Fitting a minibinder to the loops and strands of a cupin

A greasy valine, set in a loop between a proline and a pair of aspartates, stands out on the surface of our target, a cupin domain-containing protein from Actinomycetes. Around it lies a site rich in glycines and acidic side chains.

The target sequence is: METKFSPEDHIHNLLDGVRRAMYDDAGVELEDIFGVSGSRAEALPDLTIGLDRIVMLPGTAFPLHVHPGAHLLYVLDGRGGLRVDGQDYVLERGDSIYVPADYPHGVQGPVDDRPLEFLAFGVPHHEVDSTTRMVLVRDDETVTS

The starting design is a 63-residue minibinder: MRTITLEQVDNTTVTVPIEETEVYPFTEEKKDKNGKPYRKATVVYDGQFYAVRVPVKDVELLR

The two are predicted to dock like this:
Amino acid sequence: METKFSPEDHIHNLLDGVRRAMYDDAGVELEDIFGVSGSRAEALPDLTIGLDRIVMLPGTAFPLHVHPGAHLLYVLDGRGGLRVDGQDYVLERGDSIYVPADYPHGVQGPVDDRPLEFLAFGVPHHEVDSTTRMVLVRDDETVTS
Amino acid sequence: MRTITLEQVDNTTVTVPIEETEVYPFTEEKKDKNGKPYRKATVVYDGQFYAVRVPVKDVELLR
């Protein structure tokens, strides 16, 4: 357990951090999507929380997936879509989104000429480049165009 | 009404009416596995968002 504040570990500027590739649960890299690791802490025994910045370049999408924990999202810039229960909802700068644990959702990348950027706060937290952060919801692996 | 069929980034397809679909900005040109040029975009029709690959020959139909 952490018992004291550490500026080196507890203060992060997510706008100038190291970009990391993101992967699905099969280890396949998500093209033109990346994350920047931010603050991460063991808030309680066996419970890690963390806050990261996610950037989706134009023409991208997170496929339908669940997280093995809850996420709060906050849109920093750009516009996109949140797919839930077969419907798309506009995401835009300033939106706060609660995604319950294990609730299927997708994120459709930007509908303007800027990247869609958002913060993701995870409980429990999984690293941005981990294969355990998202679990794809696969309707049928043989479905193609 | 004229339609276009586009490949989504998940390799499924979507067919949308050209005049009723919003198109958000094309990326830089890329090449697919067969060397054919395309650009990525997000298209919006009937409240639904699709991340698509658009063959360069079709870009002007959607501008």

At the start, the binder's Tyr24, Thr42 and Phe49 all lean on that valine, Val111, while its Lys30 and Lys40 reach toward the target's acidic Glu31 and Asp32. Each variant makes its changes to the binder, beginning from the running best. All structures and outcomes here come from computer prediction, and none has been measured in an experiment.

What happens with Phe26→Ala/Gln48→Arg, in a loop and strand 6? Predicted binding is greatly improved, and this variant becomes the running best. Phe26 has no stable partner, whereas the small Ala26 settles against target Pro58. Arg48 keeps the hydrogen bond to the backbone of target Gly86 and lies against target Arg83 instead of hydrogen bonding to it. Arginines can stack despite their like charges, which may apply here. Binder Lys40 and Thr42 also gain bonds to the target backbone, while Pro25 and Thr27 lose contacts. Neither change can be credited alone.

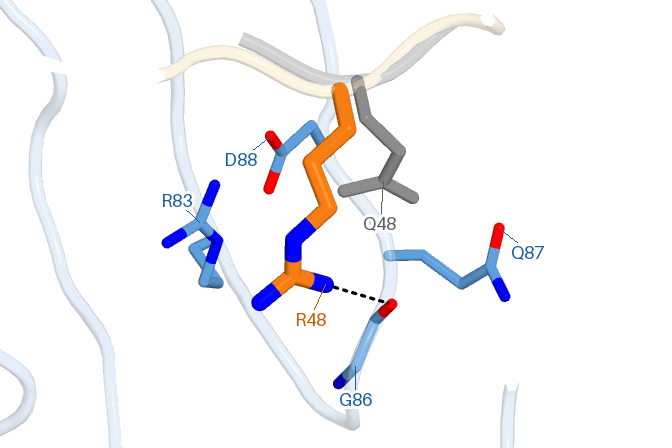
Gln48→Arg near target Arg83, Gly86 and Asp88, with the old side chain in gray, the new one in orange and target residues in blue. The close-ups each come from a single predicted structure, whose polar contacts are dashed; the description keeps to bonds found in a majority of the models.

How does Lys40→Met/Ala51→Ser, in strands 5 and 6, fare? It is predicted to be very damaging. In the running best, Lys40 forms salt bridges with target Glu31 and Asp32 and a hydrogen bond to the Glu31 backbone, while Ala51 rests on target Gly59 and Thr60. The variant cannot be placed reliably on the target. Methionine's lack of charge is a plausible cause, though the more polar serine may contribute.

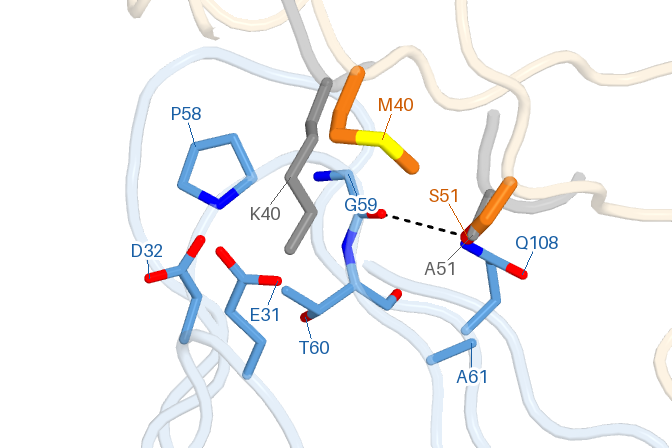
Lys40→Met/Ala51→Ser with target Glu31, Asp32, Gly59 and Thr60.

What about Ala26→Glu/Lys40→Ala? The predicted effect is strongly negative, and no dependable binding arrangement emerges. A charged side chain replaces the methyl group beside target Pro58, and the amine that pairs with target Glu31 and Asp32 disappears. Both changes make the binder more negative, which probably suits this acidic site poorly.

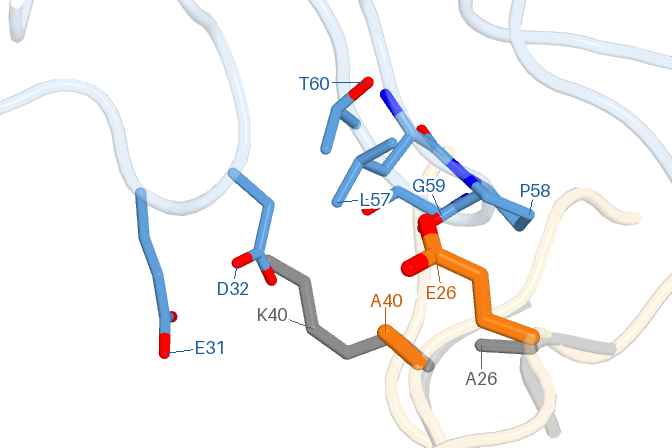
Ala26→Glu/Lys40→Ala, overlaid on the earlier design's pose, with target Glu31, Asp32 and Pro58.

What does Lys40→Arg do on its own? It is expected to hurt. Arginine keeps the salt bridges to target Glu31 and Asp32 and still lies against Gly59, but the hydrogen bond to the Glu31 backbone is gone. Since the charge is the same, lysine's compact tip may simply fit this loop better than arginine's broad, flat one.

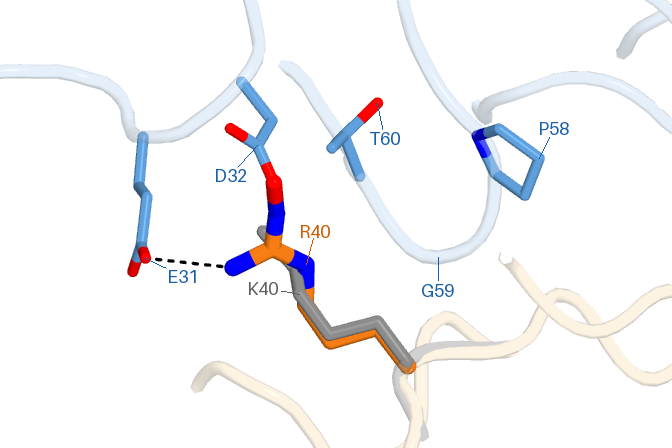
Lys40→Arg beside target Glu31, Asp32 and Gly59.

Where does Pro25→Arg/Ala26→Trp, at the end of strand 3, lead? Predicted binding is sharply reduced. Beforehand, Pro25 only grazes target Pro58 and Ala26 sits against it; afterwards, the binder's position is too uncertain to read contacts from. Tryptophan may be hard to accommodate here, or losing proline may loosen the backbone, and this variant cannot separate the two.

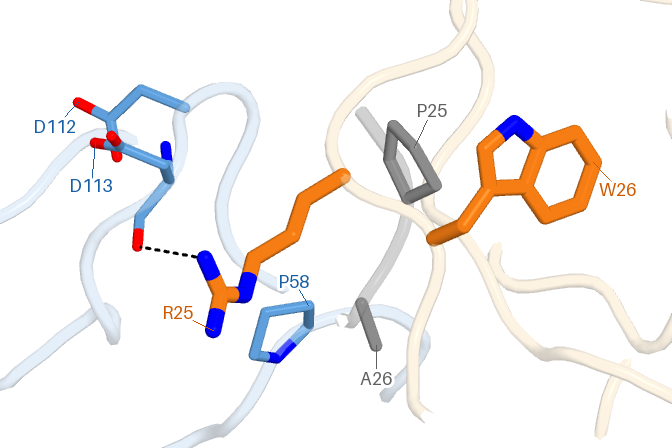
Pro25→Arg/Ala26→Trp with target Pro58, Asp112 and Asp113.

How about Val9→Leu/Thr42→Ser, in a loop and strand 5? The pair is predicted to be helpful, and both changes are carried forward. Val9 hardly reaches target Gly59, whereas the longer leucine meets Thr60. Ser42 gives up threonine's contact with target Val111, but keeps the hydrogen bonds to the backbone of Gly59 and Pro110 and adds one to Gly109. Shedding a methyl group may let the hydroxyl sit better, though leucine could share the credit. Nearby, binder Val44 now touches target Val111, and binder Arg48 forms a salt bridge with target Asp88.

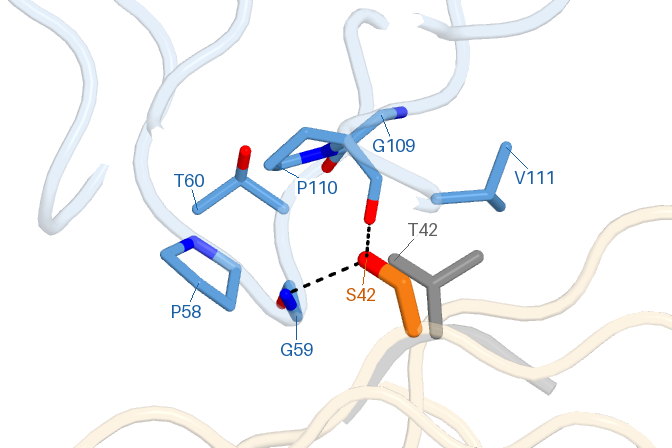
Thr42→Ser among target Gly59, Gly109, Pro110 and Val111.

What comes of Ala26→Ile alone? It is expected to hurt badly. Alanine's contact with target Pro58 gives way to a complex with no trustworthy arrangement. Size cannot be the whole story, because the starting design docks with phenylalanine here. Isoleucine branches right next to the backbone, and may crowd the proline or distort the binder's loop.

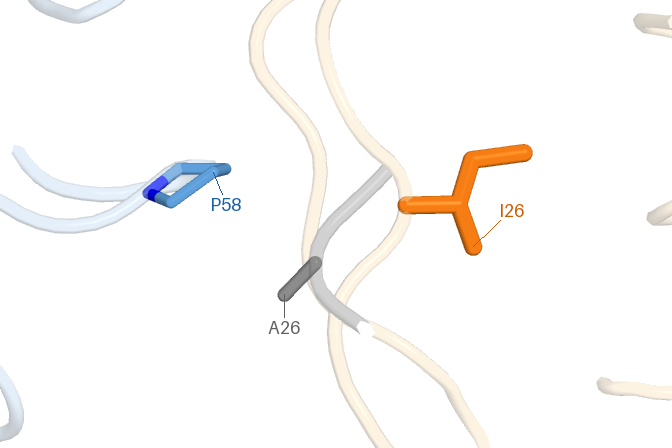
Ala26→Ile, overlaid on the earlier design's pose, beside target Pro58.

How does Lys40→Arg behave now that the binder carries Leu9 and Ser42? Predicted binding is again reduced. This time arginine holds both the backbone hydrogen bond and the salt bridge with target Glu31, but lets go of Asp32. The missing contact differs, yet the preference for lysine holds in both settings.

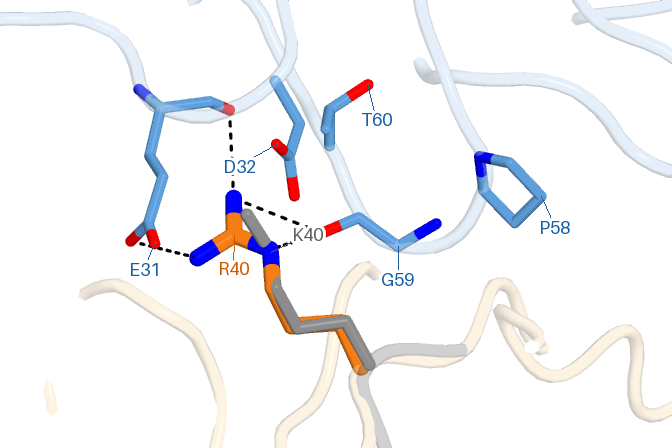
Lys40→Arg with target Glu31, Asp32, Pro58 and Gly59.

And Tyr24→Leu/Lys40→Arg, which adds a change in strand 3? This is predicted to be very harmful. Tyr24 lies on target Val111 and Asp112, and leucine touches those as well as Pro58, Pro110 and Asp113. Arg40 here retains all of lysine's interactions. The contacts therefore do not explain the drop, and touching more of the target is evidently no guarantee of a better design.

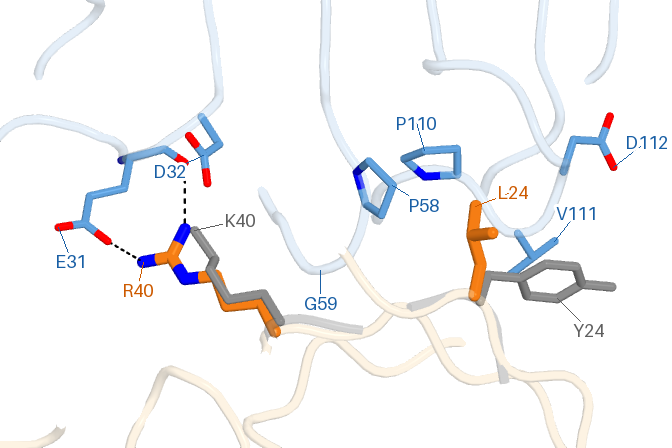
Tyr24→Leu/Lys40→Arg with target Glu31, Asp32, Val111 and Asp112.

What is the effect of Val44→Phe, in strand 5? It is predicted to be advantageous and joins the running best. Valine reaches only target Val111, while the phenyl ring spans both Val111 and Val90. Covering more of this nonpolar patch probably accounts for the gain, which comes even though binder Leu9 loses touch with target Thr60.

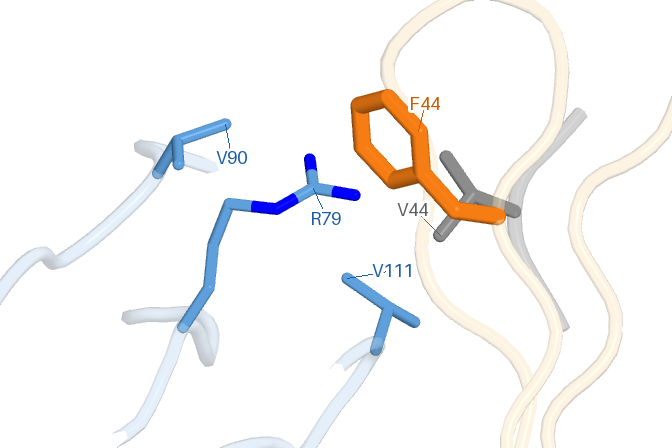
Val44→Phe with target Arg79, Val90 and Val111.

What does Glu22→Ala, in strand 3, bring? Predicted binding is essentially unchanged, so the running best keeps its glutamate. Glu22 forms a salt bridge with target Arg79, and alanine makes no lasting contact. The bridge seems to be worth little, perhaps because water solvates the two charges about as well as they satisfy each other.

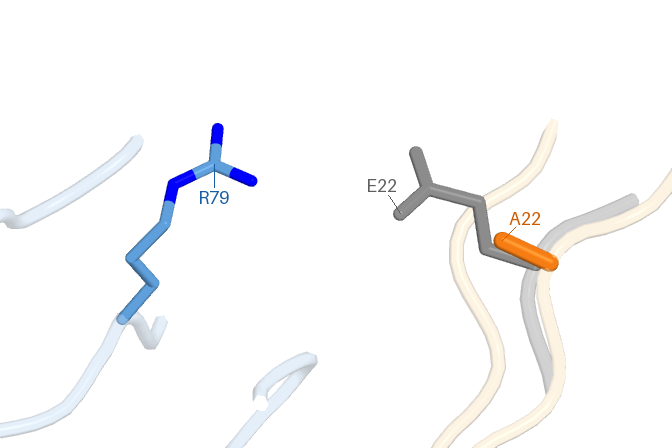
Glu22→Ala beside target Arg79.

How does the loop change Glu28→Ile turn out? The predicted effect is negative. Glu28 sits close to the like charge of target Asp32, and isoleucine has no regular partner on the target. Removing a repulsion would ordinarily help, so the contacts leave this result unexplained.

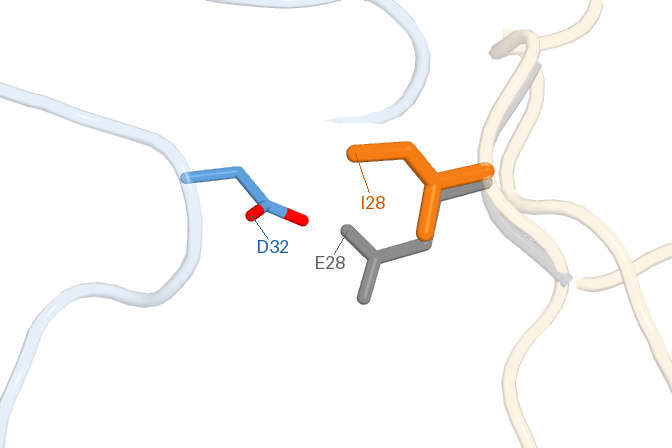
Glu28→Ile beside target Asp32.

What follows from Pro25→Phe/Lys30→Arg, in strands 3 and 4? The pair is predicted to be tolerated, with no real gain, and is not kept. Phe25 just brushes target Pro58, as proline does. Arg30 reproduces lysine's salt bridges with target Glu31 and Asp32. Unlike binder position 40, position 30 appears content with either positive side chain.

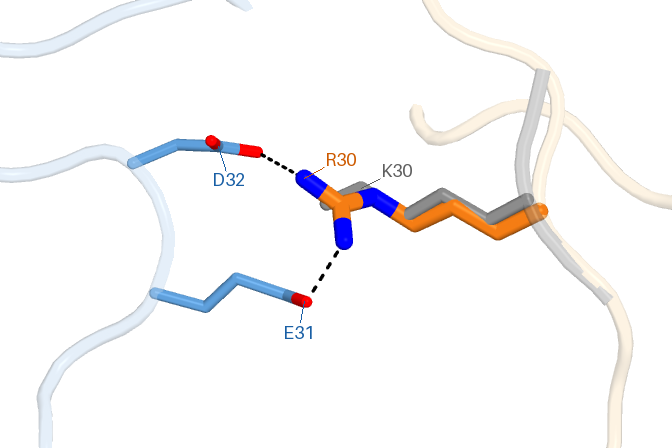
Lys30→Arg with target Glu31 and Asp32.

What about Arg48→Asp/Ala51→Leu, both in strand 6? Predicted binding is greatly reduced. Asp48 loses arginine's contacts with target Arg83 and Gly86 and puts a negative charge near target Asp88. Leu51 rests on target Gly59 and Thr60, just as alanine does. Further off, binder Lys30 and Lys40 both lose their salt bridges to target Asp32, and binder Glu28 approaches target Glu31. Repulsion, added bulk or both may be shifting the binder.

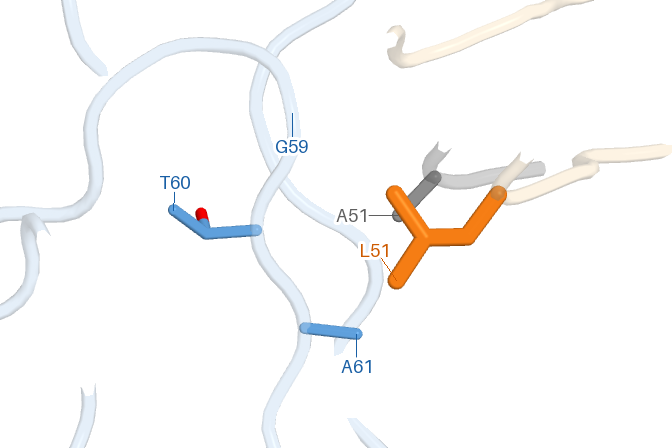
Ala51→Leu against target Gly59, Thr60 and Ala61.

How does the design respond to Tyr24→Ala/Phe49→Met? These changes are expected to hurt. Ala24 still touches target Val111 and Asp112. In strand 6, Met49 preserves the backbone hydrogen bonds with target Arg83 and Asp88 and still covers Gly80, Gly81, Val90 and Gln108, but lacks the ring's packing against Asp88 and Val111. A flat ring may suit this glycine-lined surface better, although the loss of tyrosine could matter too.

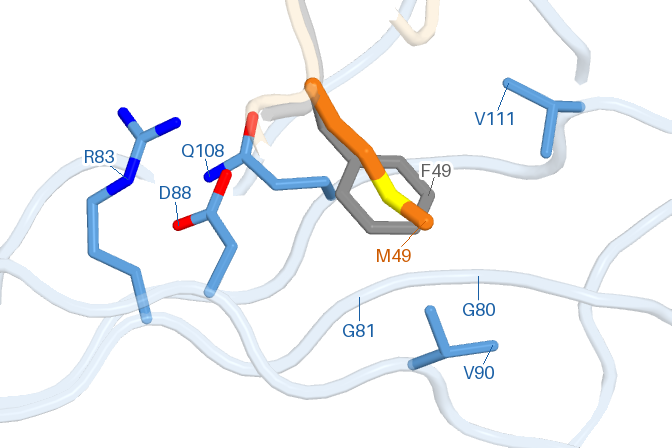
Phe49→Met among target Gly80, Gly81, Asp88, Val90, Gln108 and Val111.

What happens with Phe44→Glu/Phe49→Ser? The variant is predicted to be severely damaging, and the binder finds no convincing place on the target. In the running best, both rings lie against target Val90 and Val111. A carboxylate and a small hydroxyl are poor substitutes on such a surface, so the pair probably dismantles the interface's nonpolar center.

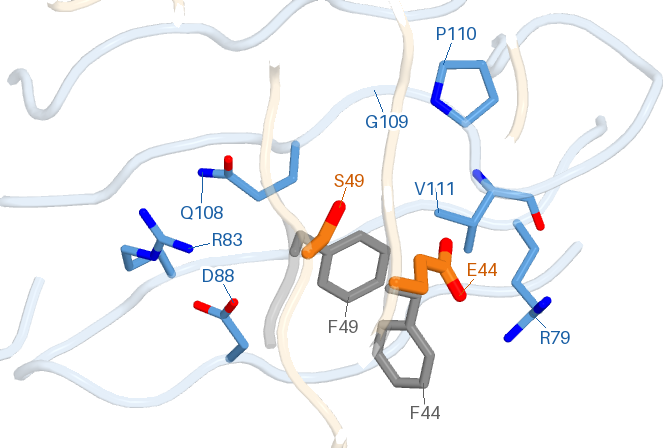
Phe44→Glu/Phe49→Ser, overlaid on the earlier design's pose, with target Arg79, Arg83, Asp88 and Val111.

Where does Glu22→Ile/Glu28→Lys leave things? It is predicted to be harmful. Ile22 gives up the salt bridge with target Arg79, and Lys28, despite its opposite charge, forms no stable pairing with target Asp32. The earlier single changes point toward position 28 as the likelier cause. Its glutamate may support the binder's own loop, though the contacts cannot show that.

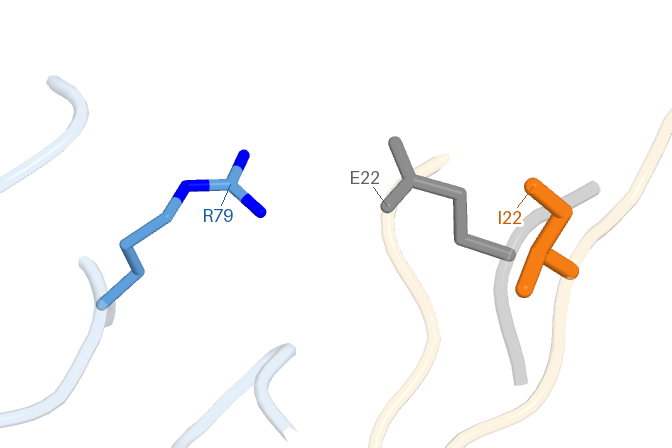
Glu22→Ile beside target Arg79.

What does Lys40→Pro/Arg48→Glu do? Predicted binding is reduced. Pro40 merely skims target Pro58 and Gly59, with none of lysine's bonds to Glu31 and Asp32. Glu48 leaves target Arg83 and Gly86 and only grazes Asp88, while binder Leu9 regains target Thr60. The lost polar contacts plausibly explain the decline. Still, it is milder than in the variants carrying Met40 or Ala40, a caution against blaming those results entirely on the missing lysine.

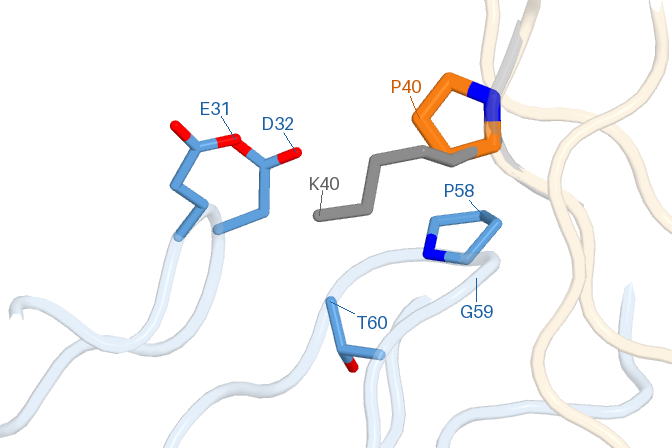
Lys40→Pro with target Glu31, Asp32, Pro58 and Gly59.

The best design overall combines Val9→Leu/Phe26→Ala/Thr42→Ser/Val44→Phe/Gln48→Arg. Its predicted binding is greatly improved over the start, and its interface is modelled with confidence.

Its sequence is: MRTITLEQLDNTTVTVPIEETEVYPATEEKKDKNGKPYRKASVFYDGRFYAVRVPVKDVELLR

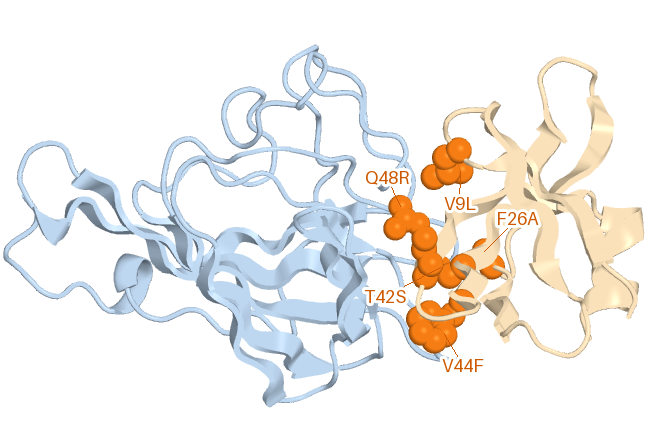
The whole final complex, with the target in pale blue, the binder in pale orange and the side chains that differ from the start as orange spheres.

For this target, the predictions favor an aromatic center flanked by polar contacts. Binder Phe44 and Phe49 cover target Val90 and Val111, with Phe49 also lying over Gly80 and Gly81, and binder Tyr24 adds to the cover on Val111. The target's Glu31 and Asp32 call for positive partners: lysine at binder position 40, and apparently either lysine or arginine at 30. The favored binder also has serine at 42 to bond with the target backbone, arginine at 48 against target Arg83, and alanine at 26 and 51, though the evidence at 42, 48 and 51 comes only from paired changes.

The predictions argue against arginine at binder position 40, isoleucine at 26 and replacing Glu28. Paired changes also count against removing the charge at 40, putting an acid at 26 or 48, and trading the two central phenylalanines for polar side chains.